This site on a universal stress protein from Enterobacterales poses a mixed chemical problem. A strand offers backbone groups for hydrogen bonding, hydrophobic side chains lie beside it, and a polar, largely acidic loop runs into a neighbouring helix. A binder has to cover the greasy surface without burying those polar groups unpaired.

Target: MYNKILVPIDITEKSLAHLVMAHIQYLAEYEKAHIHFLAIIPTVPFYTTMGFGFAEKADSEQENVTKQLAEIIKEFNIPNDKYSAQVLMGTPRDEILRVAEEISADLIVIGSRRPGMSTYFLGSTASMVIQNSKISVLTVR

Starting antibody Fv: VH: QVQLVQSGAEVKKPGASVKVSCKAFGYIISKHFTHWVRQAPGQGLEWVGWISPDGIIYNYAQKFQGRVTMTRDTSISTAYMELSRLRSDDTAVYYCARMSSEYHASDIWGQGTMVTVSS VL: DIQMTQSPSSVSASVGDRVTIACRASESYNDYLNWYQQRPGKAPQLLIYAVSSLHSGVPSRFSGSGSGTDFTLTINSLQPEDFATYYCQQENYLTFTFGGGTKLEIK

Here is the predicted structure of the unmutated complex.
């Protein structure tokens, strides 16, 4: 069964996290799996274009991204000893695949964007992860 | 009154691991980000990474990804940095620092821990 | 990533002199630029935060200025205890970048 599950999080599109929420809750509780949440912040132009933490702020980017990720993770309602979380900058596809290998994940669970919706997790990210992953990928729509 | 006290100097061989401790006095470590910064002999400051106040969310500098782990134990007010697969160019003084949310800057620093990696 | 370039890498000066240290970011981002002082054999200490705000206990002879990509630390009347290495630092998209440092030495 699955022991370590990578869950990429798009902090600008919380609806994608909601798609996978029930699946992750089940896997953490029933399968006794450890959940590793991963928030990937893309390039500077995308981040600033989304108005992310720059318009009027008292907090650093570190504080802003961490608060947003923590709010999303809290909704998963998973015991603290059952998950870990990481933020980093990079290309979502490349960083998802790299971190999956680094932590020896045995499953990647990705929420897929709906047709016509805009997200920094471009629709091709899930497809490219599936095509290039050495481990199982669960895509939830 | 507010201070960070780090564990003592370490001498390691290439390929080994080191775990540096950083004990907080006079403040609650679960209310602040903790940063780790290193300085090779005669060189400048290099950021290693940070861990969030709740100890769950982290970010590491790219060159340390996969080799560094930052944790903390609130019951003894102590933060940790573990660096594995040590190389000779990891020889440095390793500092922990408290990030001030008020100043958005590292306002309290530990005294540093010298880690020497030699064969 | 934003890269921070400090100049000069070292400067020789006498007690009472005015010294200016420059820090240049590779791109404009925000005004969360900090300055740290490191005396020989000691840990760094926060000197200035948010470009120009003096940290508690820092003498008024220190000042910071700048915006965008160009930032400056000025010491208006050097004292013996000011001979140290100075680092600028900026938070940069969840990473933290230090300048290469400027060593201030006695002439």

The structures and the effect of each substitution all come from computation, not measurement. Numbering is sequential along each chain. Binder residues are marked heavy or light, and "the template" means the best design so far.

## Light Y32L

Light Y32, in CDR-L1, only grazes target loop residues K57, A58 and D59. Introducing leucine leaves predicted affinity about unchanged, so the template stays. The leucine rests against target S60, apparently trading one minor contact for another.

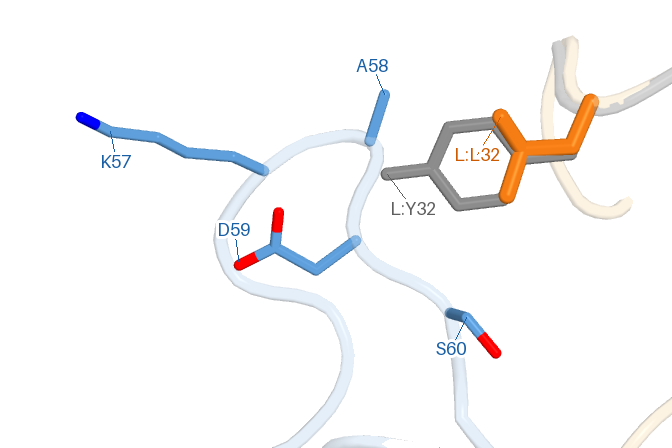
Light Y32L, with the old side chain gray, the new one orange, and target K57, A58, D59 and S60 blue. Each close-up shows one of several predicted models, with close polar atoms joined by dashes; the text follows the consensus of the predictions, so the two can differ.

## Light L94V

Light L94, in CDR-L3, sits against a mostly hydrophobic patch made of target I41, E61, V65, V87 and M89. Compared with the template, the valine variant is predicted to bind better, and it becomes the new template.

Valine contacts target V65, V87, L88 and M89, and light T95 now reaches target M89, although CDR-H2 gives up some packing and a backbone hydrogen bond. The shorter side chain may let CDR-L3 settle more comfortably on the patch.

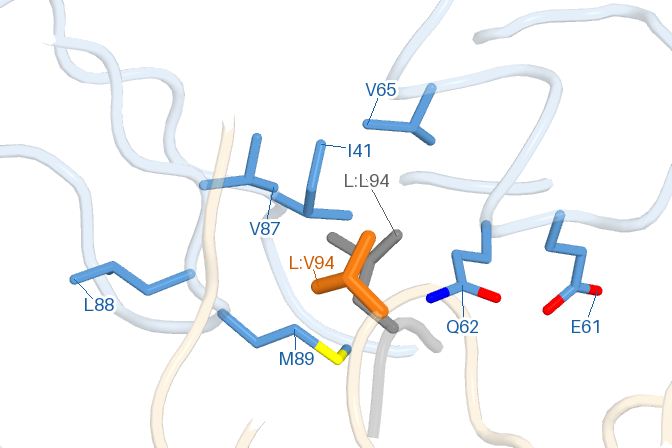
Light L94V among target I41, V65, V87, L88 and M89.

## Heavy M99Y

Heavy M99, in CDR-H3, makes marginal contact with target Q62. The tyrosine variant and the template are predicted to bind about equally, so methionine stays.

The ring lies against target S60 and Q62. Elsewhere, the heavy chain gains hydrogen bonds to target Q62 and E63, while the light chain loses bonds to target E61 and Q62. These changes plausibly cancel.

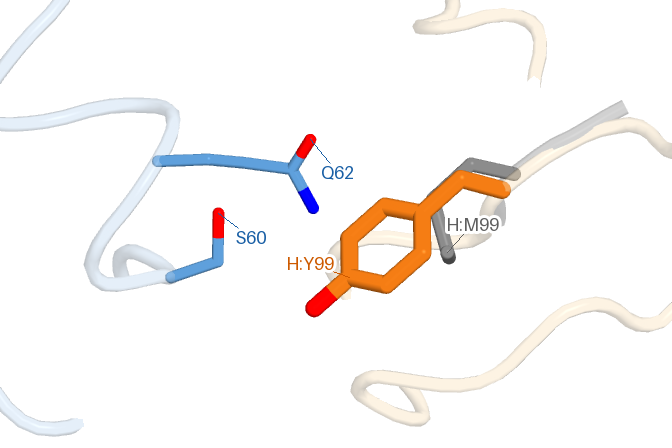
Heavy M99Y beside target S60 and Q62.

## Heavy I57N

Heavy I57, in CDR-H2, leans on the target helix at T66, L69 and A70. With asparagine, modelled binding is far worse. No reliable pose emerges, but a polar amide is probably a poor substitute for a hydrocarbon on this largely nonpolar helix face.

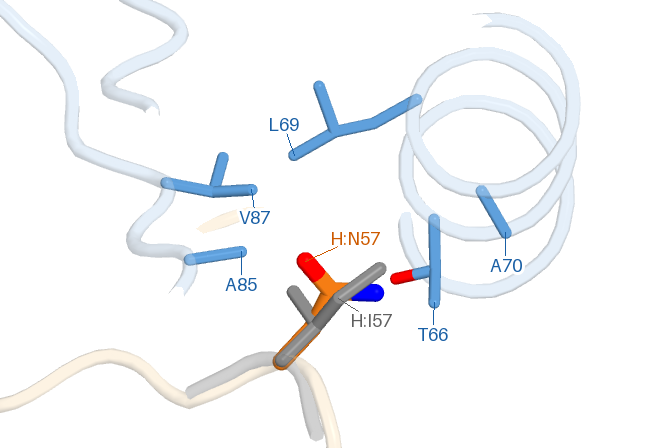
Heavy I57N laid onto the template's pose, with target T66, L69, A70, A85 and V87.

## Light Y29I

In the template, light Y29 of CDR-L1 just brushes target T43 and E61. Introducing isoleucine sharply decreases predicted affinity. The complex cannot be placed with confidence, and such faint contacts do not explain so large a loss. The tyrosine may help shape its own loop.

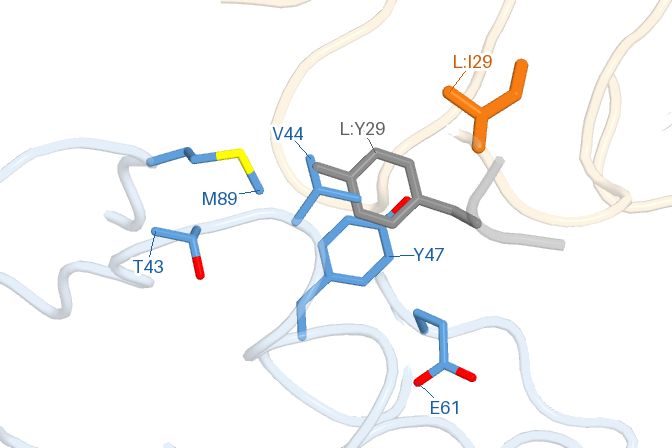
Light Y29I near target T43, V44, Y47, E61 and M89.

## Heavy F33L, heavy S101D and light Y29F

Heavy F33, in CDR-H1, covers target helix residues Q62, E63 and T66. Heavy S101, in CDR-H3, skims target E63, and light Y29 skims target T43 and E61. Set against the template, this variant's computed binding is far worse.

There is no dependable pose, and no single substitution can be blamed. Aspartate could repel target E63, leucine could cover the helix less well, or the lost tyrosine hydroxyl could matter.

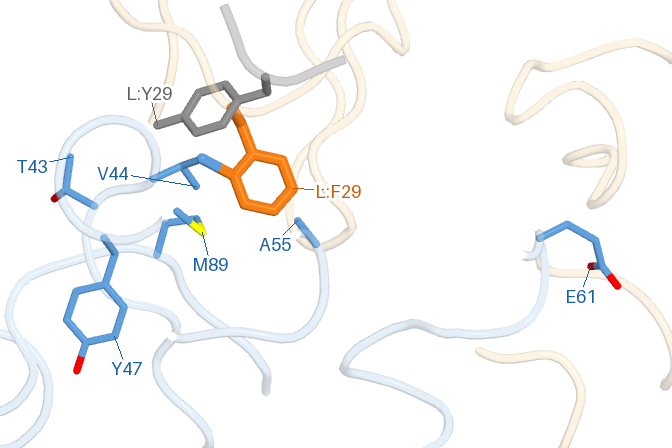
Light Y29F near target T43, V44, Y47, A55, E61 and M89.

## Light N92F

Light N92, in CDR-L3, hardly reaches target M89. So, phenylalanine versus the template: the variant is predicted to bind tighter, and it is carried forward along with light L94V.

The ring now packs against target M89, and aromatic rings pair well with methionine's polarizable side chain. Light N30 loses a hydrogen bond to target E61, but a close approach between the like charges of light E91 and target E61 also disappears. Better packing and less repulsion may both contribute.

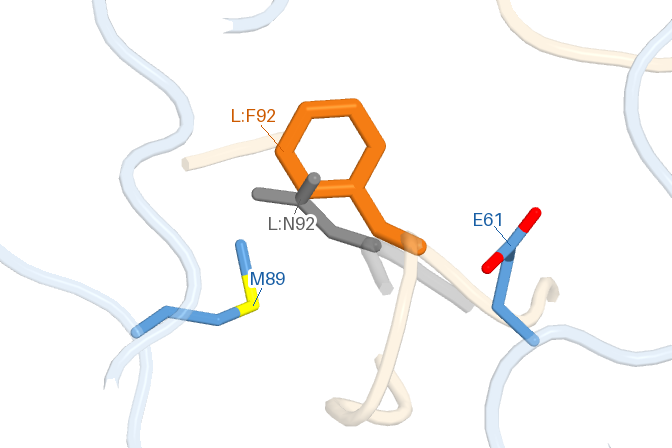
Light N92F beside target E61 and M89.

## Heavy F33M

Heavy F33 lies across target Q62, E63 and T66. With methionine there, expected binding is far worse. Methionine keeps target Q62 and E63 but loses T66, suggesting that a flexible chain cannot span this stretch of helix as a flat ring does.

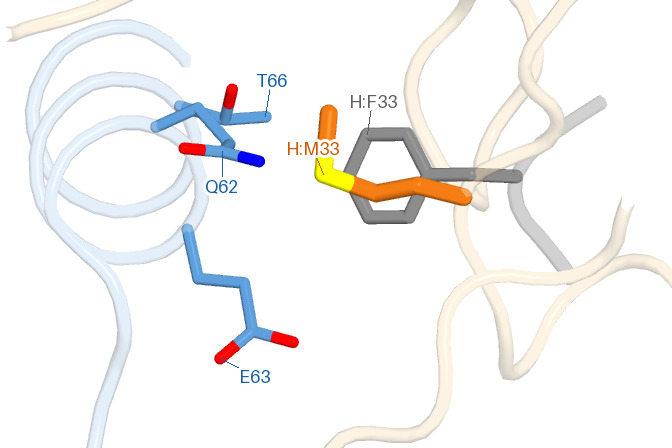
Heavy F33M against target Q62, E63 and T66.

## Heavy W50L

Heavy W50, in CDR-H2, presses against target Q62. Introducing leucine greatly lowers predicted affinity, and the binding geometry becomes uncertain. Leucine is probably too small to replace the broad wall that the indole provides beside the glutamine.

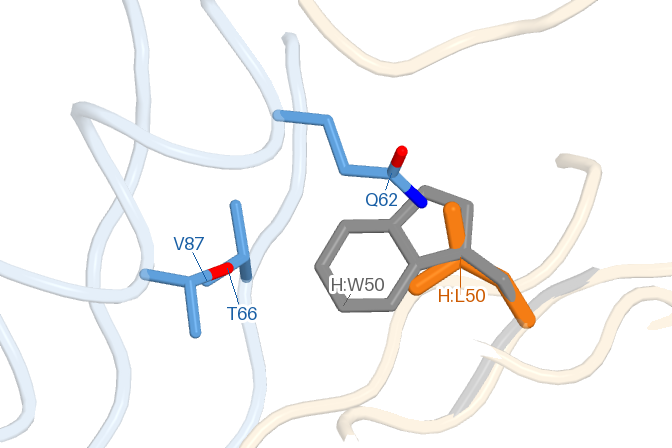
Heavy W50L laid onto the template's pose, with target Q62, T66 and V87.

## Heavy F33Y

This substitution adds a hydroxyl to the heavy F33 ring, which covers target Q62, E63 and T66. Compared with the template, the variant is predicted to bind worse.

Tyrosine keeps those contacts and adds a hydrogen bond to target T66, so the contacts alone do not explain the drop. Perhaps the bond fails to repay the cost of stripping water from the hydroxyl. The loss is milder than with methionine, consistent with a preference for a ring.

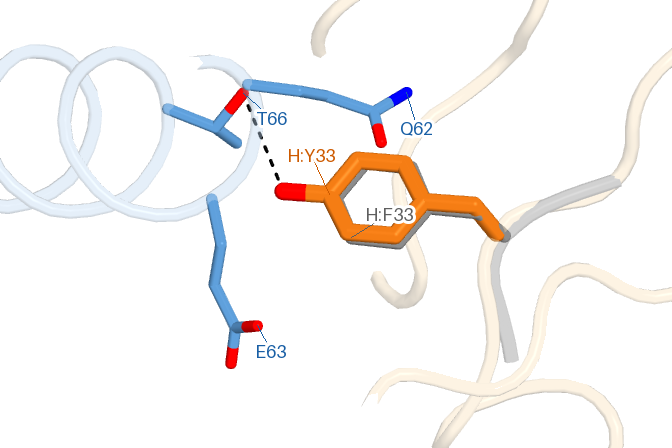
Heavy F33Y against target Q62, E63 and T66.

## Heavy N59I

Heavy N59, in CDR-H2, rests on target strand residue V87. Isoleucine versus the template: the variant is predicted to bind far more weakly.

No trustworthy pose is available. A hydrophobic residue might seem a natural partner for valine, but the branched shape may not fit, or the amide may support the binder's local structure.

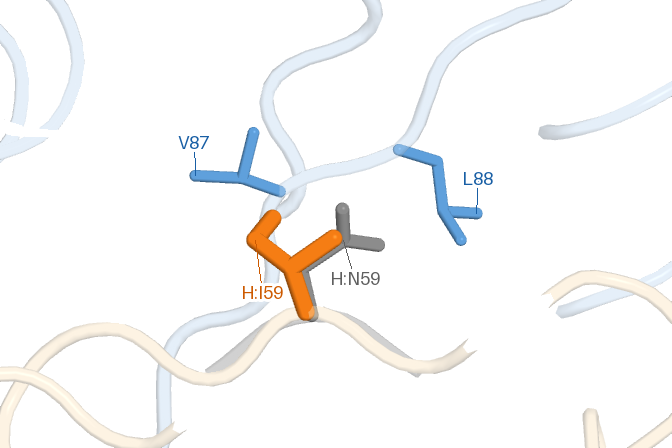
Heavy N59I laid onto the template's pose, with target V87 and L88.

## Heavy Y58K

Heavy Y58, in CDR-H2, pairs its backbone with target A85 and V87 while packing against target H36, A85 and Q86. With lysine, modelled binding is far worse.

The backbone pairing survives, but the packing is gone, and light E91 loses its bond to the backbone of target Q62. Strand pairing seems insufficient without the ring lying over it.

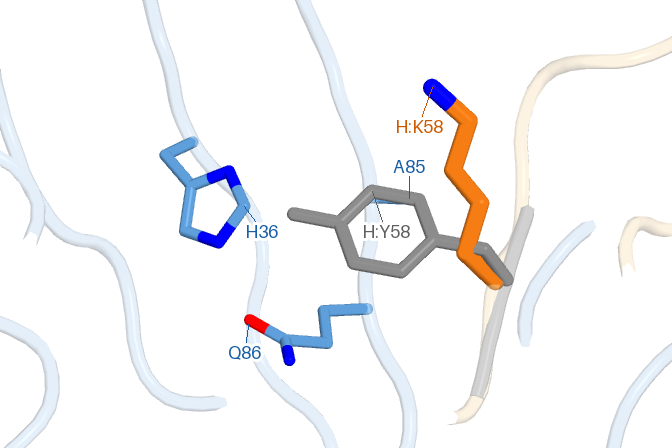
Heavy Y58K beside target H36, A85 and Q86.

## Heavy M99Y, heavy Y103T and light Y32L

Heavy M99 grazes target Q62, heavy Y103 in CDR-H3 has no consistent target contact, and light Y32 brushes target A58 and D59. Introducing the three substitutions together increases predicted affinity, and this variant becomes the template.

Heavy Y99 hydrogen bonds to target S60 and E63 and packs against Q62 and E63. Light L32 lies along target A58, D59 and S60, while heavy T103 still has no steady contact. Heavy H104 exchanges packing on target D59 for a bond to target E63, and light E91 bonds to target S60.

Heavy M99Y and light Y32L were each neutral on earlier templates. They may cooperate around the target loop, or the smaller heavy T103 may make room for them, but no variant isolates the cause.

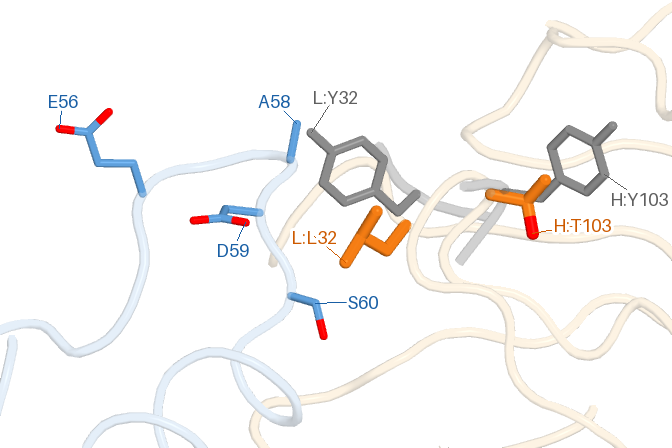
Light Y32L and heavy Y103T near target E56, A58, D59 and S60.

## Heavy N59D

Heavy N59 still sits against target V87. With aspartate, predicted binding is far worse, and no convincing pose forms. Aspartate has nearly the shape of asparagine, so burying a charge or losing a hydrogen bond donor is the likely cost. Together with the isoleucine result, this points to a need for a neutral amide.

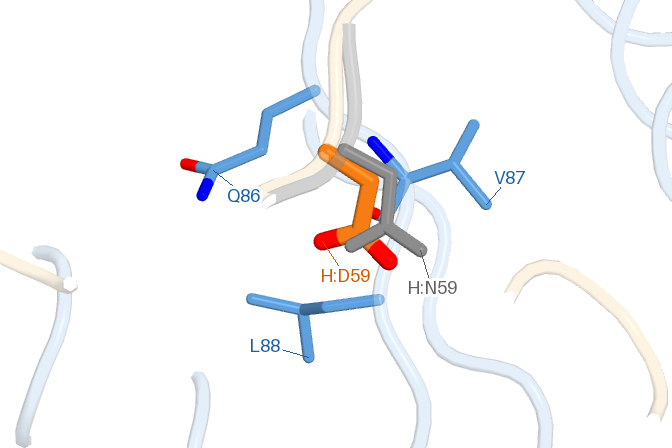
Heavy N59D laid onto the template's pose, with target Q86, V87 and L88.

## The design and the site

The best design overall carries heavy M99Y and Y103T with light Y32L, N92F and L94V. It is predicted to bind far better than the start, with a confidently modelled interface.

Final Fv: VH: QVQLVQSGAEVKKPGASVKVSCKAFGYIISKHFTHWVRQAPGQGLEWVGWISPDGIIYNYAQKFQGRVTMTRDTSISTAYMELSRLRSDDTAVYYCARYSSETHASDIWGQGTMVTVSS VL: DIQMTQSPSSVSASVGDRVTIACRASESYNDLLNWYQQRPGKAPQLLIYAVSSLHSGVPSRFSGSGSGTDFTLTINSLQPEDFATYYCQQEFYVTFTFGGGTKLEIK

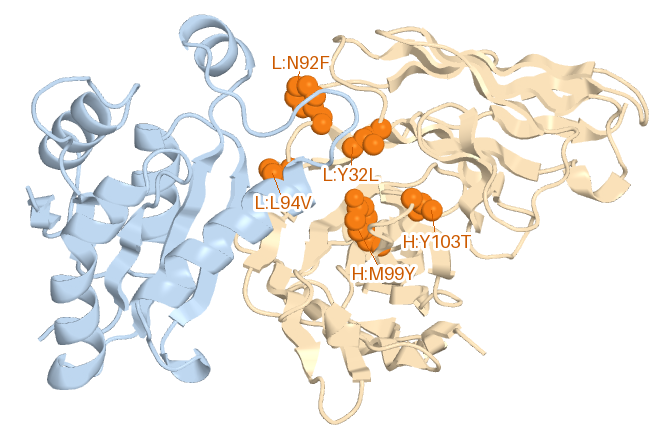
The whole final complex, with the target pale blue, the binder pale orange, and side chains that differ from the start as orange spheres.

Along the target strand at A85 to V87, the predictions favor backbone pairing with CDR-H2, supported by an aromatic ring at heavy 58 and asparagine at heavy 59. On the target helix, they favor hydrophobic isoleucine at heavy 57, with phenylalanine at heavy 33 and tryptophan at heavy 50 flanking target Q62.

Around target M89, they favor a compact valine at light 94 and an aromatic ring at light 92. The polar stretch from target A58 to E63 is best served by heavy Y99, heavy T103 and light L32 taken as a set.

They argue against giving up the rings at heavy 33, 50 or 58, adding a hydroxyl at heavy 33, making heavy 57 polar, or putting an acid or a branched hydrocarbon at heavy 59. Light Y29 is also best kept, however little of the target it appears to touch.